# Side-chain replacements in a minibinder against a Bacillota ferredoxin

The target was a ferredoxin from Bacillota, or possibly one domain of it.

Target sequence: MIFYFSGTGNSAWVARQLARLTGDVAYDITNLNEQPDMANAKQIGFVFPVYAWGVPEIMAEFVKTLPKTQAFTFGICTCGGDAGRTMKRFSKLYPLSSSYSLLMPNNYIISSEPDGEDEILRKITAAREELDRIAQELRRQVRVYRVHEGALAGVKSHLVNFGFNKFARSTKSFFVEDSCNGCGQCARNCPASAISLRDGMPVWAAQCCQCLRCINECPQQAIQYGTSTAGRRRYTIRAYLPQDEQI

Starting binder sequence: DDDDDDDDDKELFKEFLIKLYEFVKEHPEEFGEDFVKELKDFVKDFFDDDDDDDFEEAAPKLFRFFMKYFKLF

This is the structural model for those sequences.
């Protein structure tokens, strides 16, 4: 049993690949009709991206609703660099037997260009190899802590995660260009429900989780964030996956 | 009506910025001398500037600058 949250697809692909390798079912926590029965699960996993060296609030709030378990538990965070103390902070919310970090392609296009296409493919290939190792360790129920935290992770993660969540999650810089056709996809698919339609056009709430799903997935590429995203290539993992791995 | 949350948030941002700089300058081998210098300059510019609208613009600038050096996502 694997619960996941994903913004641009990195964590969704990881969760679904791992589920295939272990024989688990992967559940998107933003699209659950009913909470699945955990009573007889052999193992319970959590897959989510790193947000500001921390756990996404959507995943953090979800795990608070879960019953305690005696099953083997594990977590994988996906990140473009160091994971910080993300997995240790997660374990305080829901105890994990094993914790991993997994390097995935850059998806935070507000601050930087996406990775080059060859680098994206290399990172996906490396992730497949690591997922094979993780699946074997899970099958044997070996307790593993394999997280690339980075140096001084405790203090820098706590300080930077606080500062980002308090001061840097404003939606004021989101806007749409005239190429927007009013399809409403961004409002329907926002995992934080932060986008509504006014006269057929998207309007953001004051804050969001900054997953960047809306800007990356817009079919017209009409969504911008300030001036930094103008002309910048969009990223979803779906563009780089074979047909049999589509998410 | 003016929202007094601005004054509380501005003061909290000042405290955060001081703590961040003090931690970073004590660890130049972790953060790199270029990052430490740029953060020092950012802090000086923020505290020397008397403009009242500065923390709402400053916080996004800080994290864009931070992300030039570190992947937070």
């Amino acid at each position: 049993m694997i619960f996941y949250f994903s913004g641009t697809g990195n964590s969704a692909w990881v969760a679904r690949q791992l589920a295939r390798l272990t024989g688990d079912v992967a559940y998107d926590i933003t699209n659950l009709n009913e909470q699945p029965d955990m009573a007889n699960a052999k193992q319970i996993g959590f897959v989510f991206p790193v947000y500001a060296w921390g756990v996404p609030e959507i995943m953090a709030e979800f795990v608070k609703t879960l019953p305690k378990t005696q099953a083997f538990t594990f977590g994988i965070c996906t990140c473009g660099g160091d994971a910080g103390r993300t997995m240790k902070r997660f374990s305080k919310l829901y105890p994990l037997s094993s914790s991993y970090s997994l390097l995935m392609p850059n998806n935070y296009i507000i601050s930087s260009e996406p990775d080059g296409e060859d680098e994206i493919l290399r990172k996906i290939t490396a992730a497949r190899e690591e997922l094979d190792r993780i699946a074997q360790e899970l099958r044997r129920q070996v307790r593993v802590y394999r997280v690339h935290e980075g140096a001084l992770a405790g203090v820098k993660s706590h300080l930077v995660n606080f500062g980002f969540n308090k001061f840097a999650r404003s939606t004021k810089s989101f806007f749409v260009e005239d190429s927007c056709n009013g399809c409403g996809q961004c409002a329907r698919n926002c995992p934080a429900s932060a986008i509504s339609l006014r006269d057929g056009m998207p309007v953001w709430a004051a804050q969001c989780c900054q997953c960047l799903r809306c800007i990356n997935e817009c079919p017209q590429q009409a969504i911008q964030y300030g001036t930094s995203t103008a002309g910048r290539r969009r990223y979803t993992i779906r563009a780089y996956l074979p047909q049999d791995e589509q998410i | 009506d003016d929202d007094d949350d601005d004054d509380d948030d501005k003061e909290l941002f000042k405290e955060f910025l001081i703590k961040l700089y003090e931690f970073v300058k004590e660890h130049p081998e972790e953060f790199g001398e270029d990052f430490v210098k740029e953060l020092k300059d950012f802090v000086k510019d923020f505290f020397d500037d008397d403009d009242d609208d500065d923390f709402e613009e400053a916080a996004p600038k800080l994290f864009r600058f931070f992300m030039k050096y570190f992947k937070l996502f």

All structures and outcomes described here were computed predictions, not experimental measurements.

## 1. Phe16Ser and Phe23Tyr

With Phe16Ser and Phe23Tyr, predicted binding deteriorated sharply versus the parent (the best design so far, here the starting binder). Phe16 had covered target Leu159, Gly163 and Phe167, whereas serine reached only Leu159. Tyr23 kept target Leu152 but lost Val155 and Lys156. The binder shifted, breaking its Asp9 salt bridge to target Lys166, perhaps because a small polar residue could not anchor it on this hydrophobic helix. Neither replacement was kept.

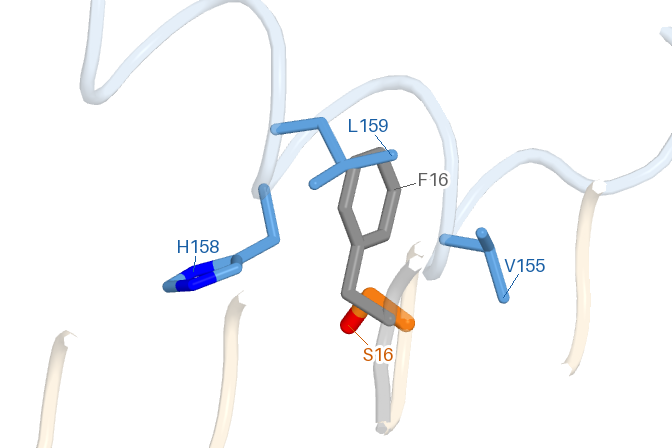
Phe16Ser near target Val155, His158 and Leu159, with the old binder laid onto the new pose (old side chain gray, new orange, target residues blue). Here and below, any dashes link polar atoms that lie close in one sampled model; the discussion ignores those that don't recur across predictions.

## 2. Leu12Lys, Glu56Arg and Phe63Ala

Introduced together, Leu12Lys, Glu56Arg and Phe63Ala were a large setback for predicted binding. Lys12 gave up target Phe167 and brought a positive charge near target Lys166, while Arg56 lost the salt bridge to target Lys172. Phe63 had rested against target Gly163, Phe164 and Ala168; alanine only grazed Ala168. Both charge and lost packing probably contributed, and the parent was retained.

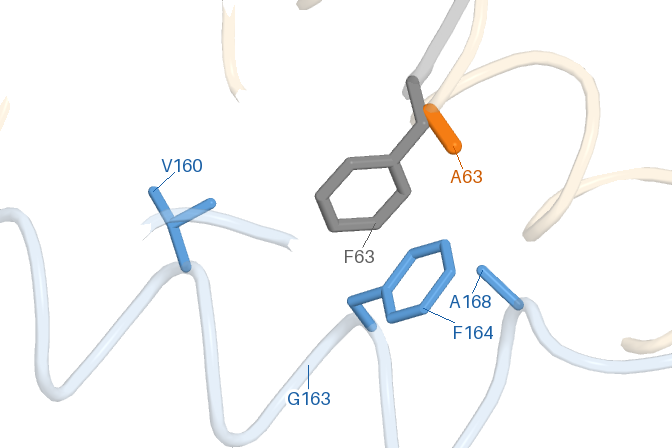
Phe63Ala beside target Val160, Gly163, Phe164 and Ala168.

## 3. Glu30Asp and Phe63Leu

In complex with the target, the Glu30Asp and Phe63Leu variant was predicted to bind less favorably than the parent and was discarded. The shorter Asp30 held target Leu152 but lost Ala151. Leu63 kept target Phe164 and reached Tyr108, but left Gly163 and Ala168. A branched side chain may have covered the shallow surface at glycine less well than a flat ring.

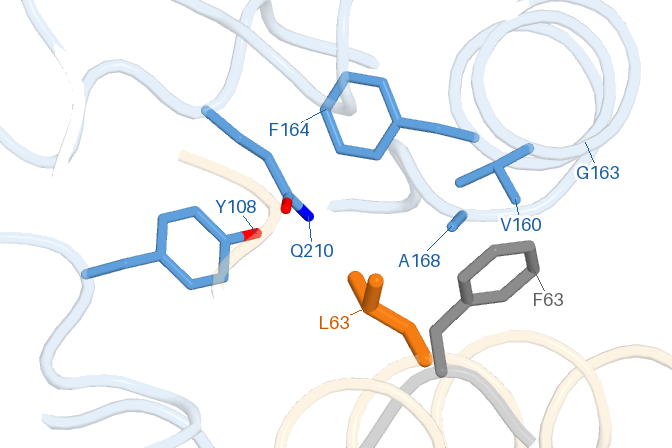
Phe63Leu among target Tyr108, Gly163, Phe164 and Ala168.

## 4. Leu20Phe and Phe63Trp

After Leu20Phe and Phe63Trp, the modelled interface was much less stable, so the parent stood. Phe20 met target Leu159 as leucine had. Trp63 exchanged target Gly163 for Val160, while binder Phe66 and Met67 lost target Trp53 and Phe164, respectively. The larger indole may have disturbed its neighbors, although Phe20 could also have contributed.

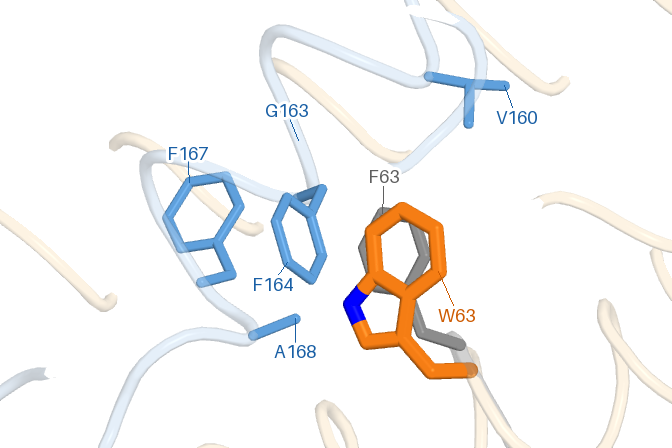
Phe63Trp against target Val160, Gly163, Phe164 and Ala168.

## 5. Glu57Asp and Pro60Gln

With Glu57Asp and Pro60Gln, predicted binding improved over the parent. Neither Glu57 nor Asp57 made a lasting target contact, nor did Pro60. Gln60, however, lay against target Ala168 and hydrogen-bonded to its backbone and to target Tyr225. This amide, long enough to reach polar partners, was the likelier cause, though it was not tested alone. The variant became the parent.

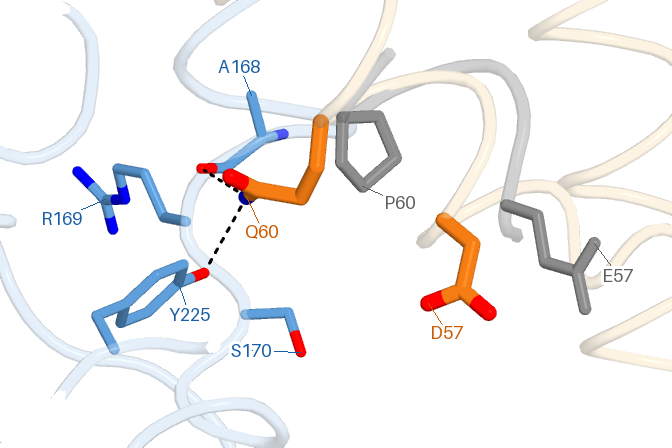
Pro60Gln and Glu57Asp with target Ala168, Arg169, Ser170 and Tyr225.

## 6. Leu12Glu, Arg64Ala and Met67His

In the new parent, Leu12Glu, Arg64Ala and Met67His were a setback for predicted binding. Glu12 formed a salt bridge with target Lys166, but binder Asp9 lost its own. Ala64 settled against target Ser111, which arginine had only brushed. His67 traded packing on target Phe164 for a hydrogen bond to Asn106, and binder Lys71 lost its backbone hydrogen bond to target Trp53. The gains apparently did not repay the losses, and the variant was dropped.

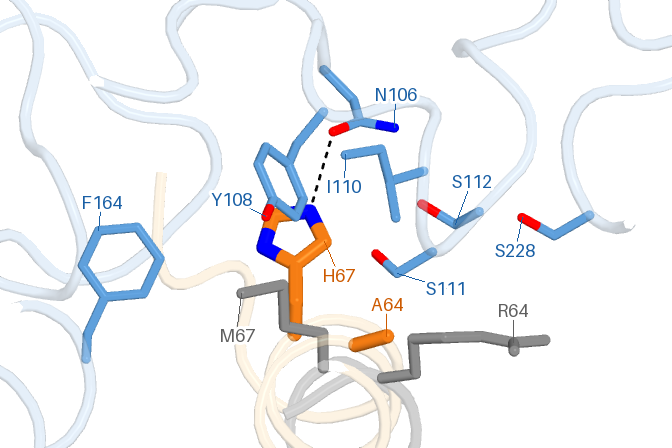
Met67His and Arg64Ala near target Asn106, Tyr108, Ser111 and Phe164.

## 7. Leu12Ala, Phe13Val and Lys71Tyr

The Leu12Ala, Phe13Val and Lys71Tyr variant was predicted to bind far less favorably than the parent and was rejected. Leu12 and Phe13 had both touched target Phe167, and Lys71 had lain along target Gly80 and Gly81. Shrinking two hydrophobic side chains may have removed needed support, but the variant could not be placed reliably, so its contacts remained unknown.

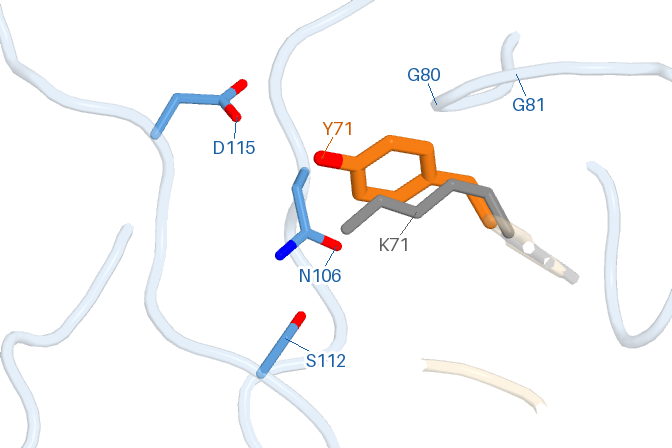
Lys71Tyr with target Gly80, Gly81, Asn106 and Ser112.

## 8. Phe55Leu and Lys71Arg

After Phe55Leu and Lys71Arg, the modelled interface was about as stable as before. Leu55 preserved the contact with target Phe167. Arg71 gained a salt bridge to target Asp115 but also approached target Lys123, so attraction and repulsion may have cancelled. The parent was unchanged.

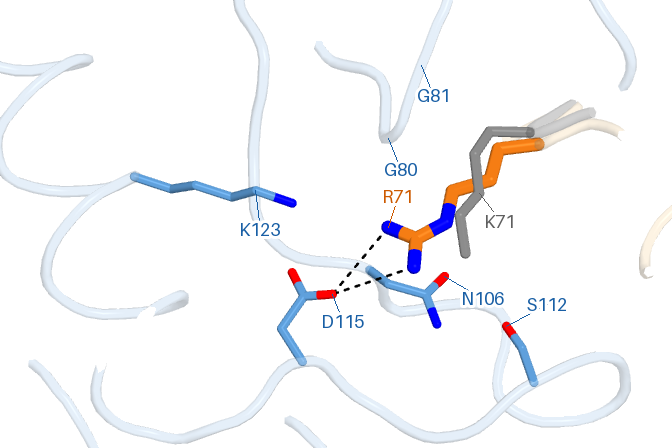
Lys71Arg near target Gly80, Asn106, Asp115 and Lys123.

## 9. Phe23Trp, Glu56Lys and Leu72Val

With Phe23Trp, Glu56Lys and Leu72Val, predicted binding deteriorated greatly. Trp23 added target Leu159 to the existing contacts. Lys56 lost glutamate's faint contacts, including one with the positively charged target Lys172. Val72 kept its backbone hydrogen bonds but exchanged packing on target Val160 for Ala52. These modest changes did not explain so large a decline. None was carried forward.

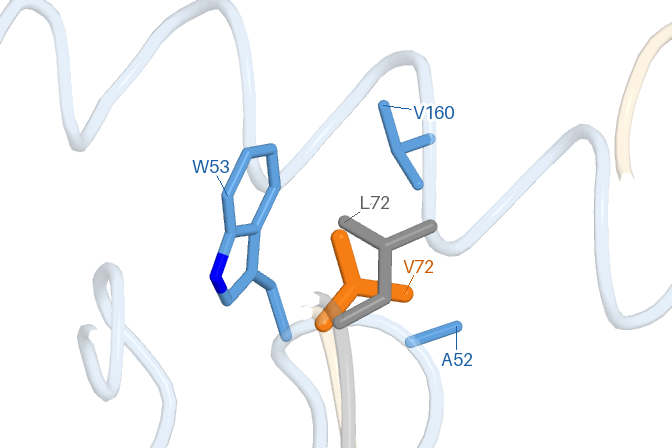
Leu72Val beside target Ala52, Trp53 and Val160.

## 10. Leu20Phe, Phe55Thr and Glu56Gln

Introduced together, Leu20Phe, Phe55Thr and Glu56Gln were a setback for predicted binding and were not kept. Phe20 again found no partner beyond target Leu159. Gln56 hydrogen-bonded to target Ser170, but Thr55 scarcely reached target Phe167. Lost hydrophobic cover, or extra bulk at binder position 20, may have outweighed the new bond.

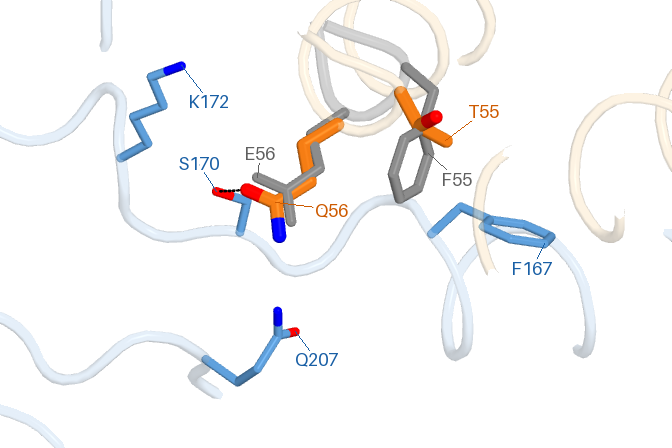
Glu56Gln and Phe55Thr near target Phe167, Ser170 and Lys172.

## 11. Leu12Tyr, Leu20Ala and Glu30Tyr

The Leu12Tyr, Leu20Ala and Glu30Tyr variant was computed to bind much less favorably than the parent. Tyr12 kept target Phe167 and added Phe162, while Tyr30 touched target Ala151 and Leu152 as glutamate had. Ala20 almost lost target Leu159. Alanine may have been too small there, or the tyrosines awkward to accommodate; the contacts did not settle the cause. The parent remained.

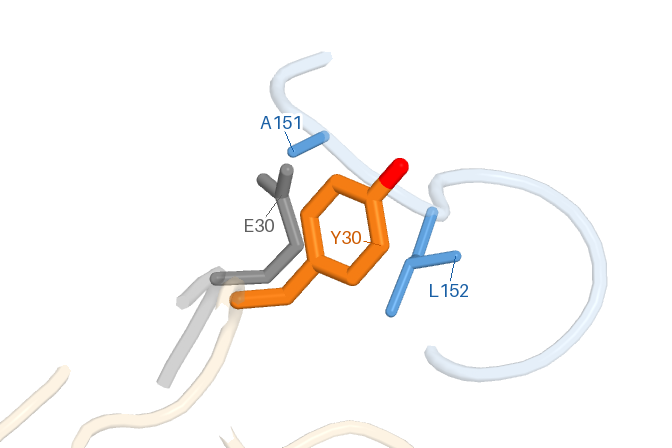
Glu30Tyr beside target Ala151 and Leu152.

## 12. Phe23Ile, Met67Ile and Phe73Tyr

After Phe23Ile, Met67Ile and Phe73Tyr, the modelled interface was less stable. Ile23 retained only target Val155, Ile67 lost target Phe164, and binder Leu72 left target Val160. Tyr73 preserved the ring's contacts and added a hydrogen bond to the backbone of target Gln210, which seemingly could not offset the combined losses. The variant was set aside.

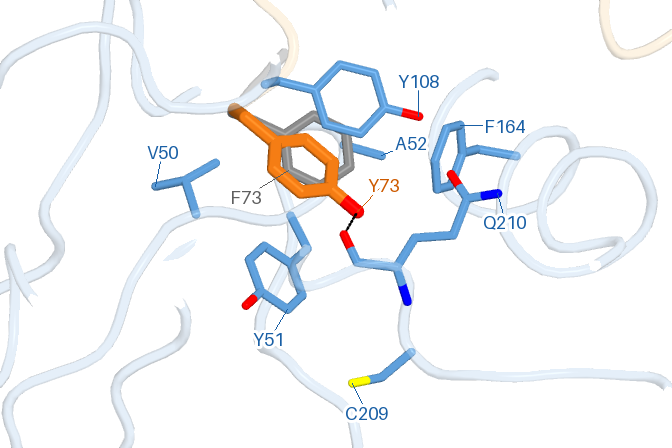
Phe73Tyr among target Tyr51, Tyr108, Phe164 and Gln210.

## 13. Glu30Val, Met67His and Leu72Ile

With Glu30Val, Met67His and Leu72Ile, predicted binding improved, and this variant became the parent. Val30 offered target Ala151 and Leu152 a nonpolar partner in place of a charged one. His67 hydrogen-bonded to target Asn106 while staying against Tyr108 and Ser111. Ile72 kept its backbone bonds to target Ala52 and Trp53 and traded packing on Val160 for Ala52. No replacement could be credited alone: His67 had made the same contacts in variant 6, which fared worse than its parent.

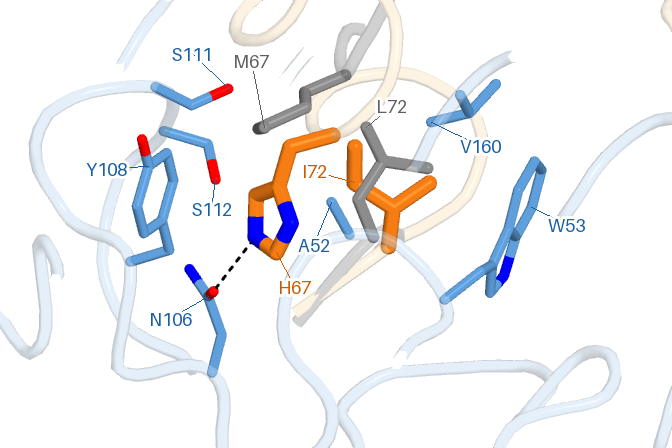
Leu72Ile and Met67His with target Ala52, Trp53, Asn106 and Tyr108.

## 14. Leu20Val and Lys71Pro

Introduced into this binder, Leu20Val and Lys71Pro were roughly neutral for predicted binding and were not adopted. Val20 lost target Leu159, suggesting that this contact was dispensable. Pro71 gave up hydrogen bonds to target Gly81 and Ser112 but made a backbone bond to Trp53. Binder Gln60, Arg64 and His67 each lost a hydrogen bond, perhaps balanced by new packing of Phe66 on target Trp53 and Ile72 on target Val160.

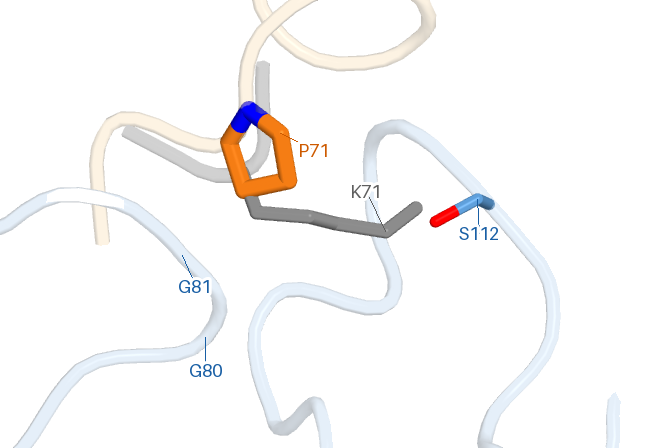
Lys71Pro near target Gly80, Gly81 and Ser112.

## 15. Phe16Leu, Ile72Val and Phe73Gln

The Phe16Leu, Ile72Val and Phe73Gln variant was predicted to bind far less favorably than the parent. Leu16 held only target Leu159, and Val72 lost the backbone bonds to target Ala52 and Trp53. Phe73 had nestled among target Tyr51, Ala52, Tyr108 and Phe164, whereas glutamine found no stable partner. The binder shifted, probably because two aromatic anchors had gone at once. The parent was retained.

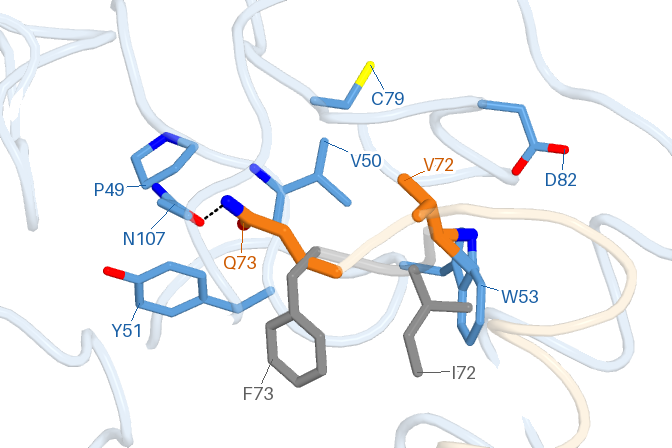
Phe73Gln and Ile72Val with target Val50, Tyr51, Trp53 and Cys79.

## 16. Phe23Ile and Ile72Arg

After Phe23Ile and Ile72Arg, the modelled interface was about as stable as before. Ile23 again kept only target Val155. Arg72 left target Ala52 and Trp53 for Tyr51, Tyr108 and Gly80, the partners of binder Phe73 in the parent. It also hydrogen-bonded to target Asn106, Asn107, Gln210 and Cys211, which may have compensated for the lost packing. Neither replacement was carried forward.

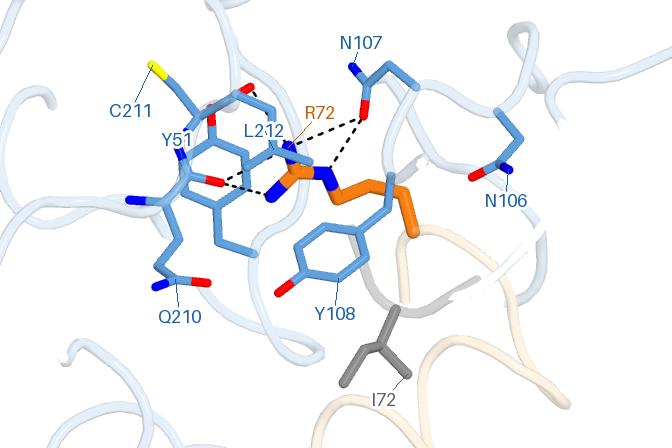
Ile72Arg near target Tyr51, Asn107, Tyr108, Gln210 and Cys211, with the old binder laid onto the new pose.

## What the predictions favored

The best design was variant 13, which carried Glu30Val, Glu57Asp, Pro60Gln, Met67His and Leu72Ile and was predicted to bind better than the starting binder.

Final binder sequence: DDDDDDDDDKELFKEFLIKLYEFVKEHPEVFGEDFVKELKDFVKDFFDDDDDDDFEDAAQKLFRFFHKYFKIF

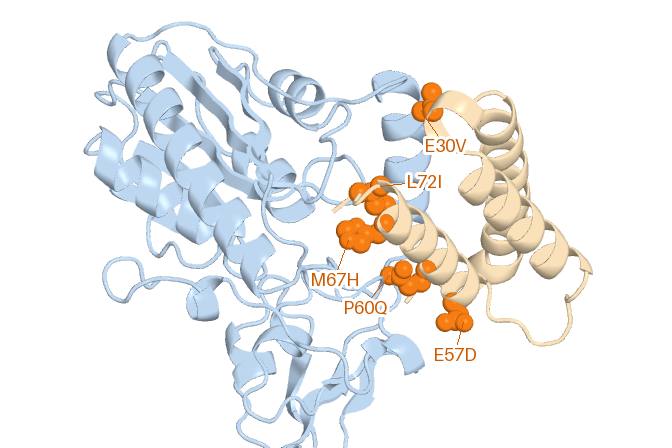
The final complex, with the target pale blue, the binder pale orange and the side chains that differ from the start as orange spheres.

Because replacements always came in groups, preferences at single positions were inferences. The predictions favored phenylalanine at binder positions 16 and 63, against the hydrophobic target surface from Leu159 to Ala168, and at position 73, among target Tyr51, Tyr108 and Phe164. Hydrophobic binder residues at 12, 13 and 55 covered target Phe167, and the backbone of Ile72 paired with target Ala52 and Trp53. Around this core, the favored binder had hydrogen-bonding side chains at 60 and 67, valine at 30, and aspartates at 9 and 54 facing target Lys166 and Lys172.

Binder positions 20, 23, 71 and 72 tolerated some changes, possibly through compensating contacts. The predictions disfavored variants that removed the ring at 16 or 73, made residue 63 smaller or larger, put alanine or phenylalanine at 20 or valine at 72, or placed positive charge at 12 or 56, near the target's lysines.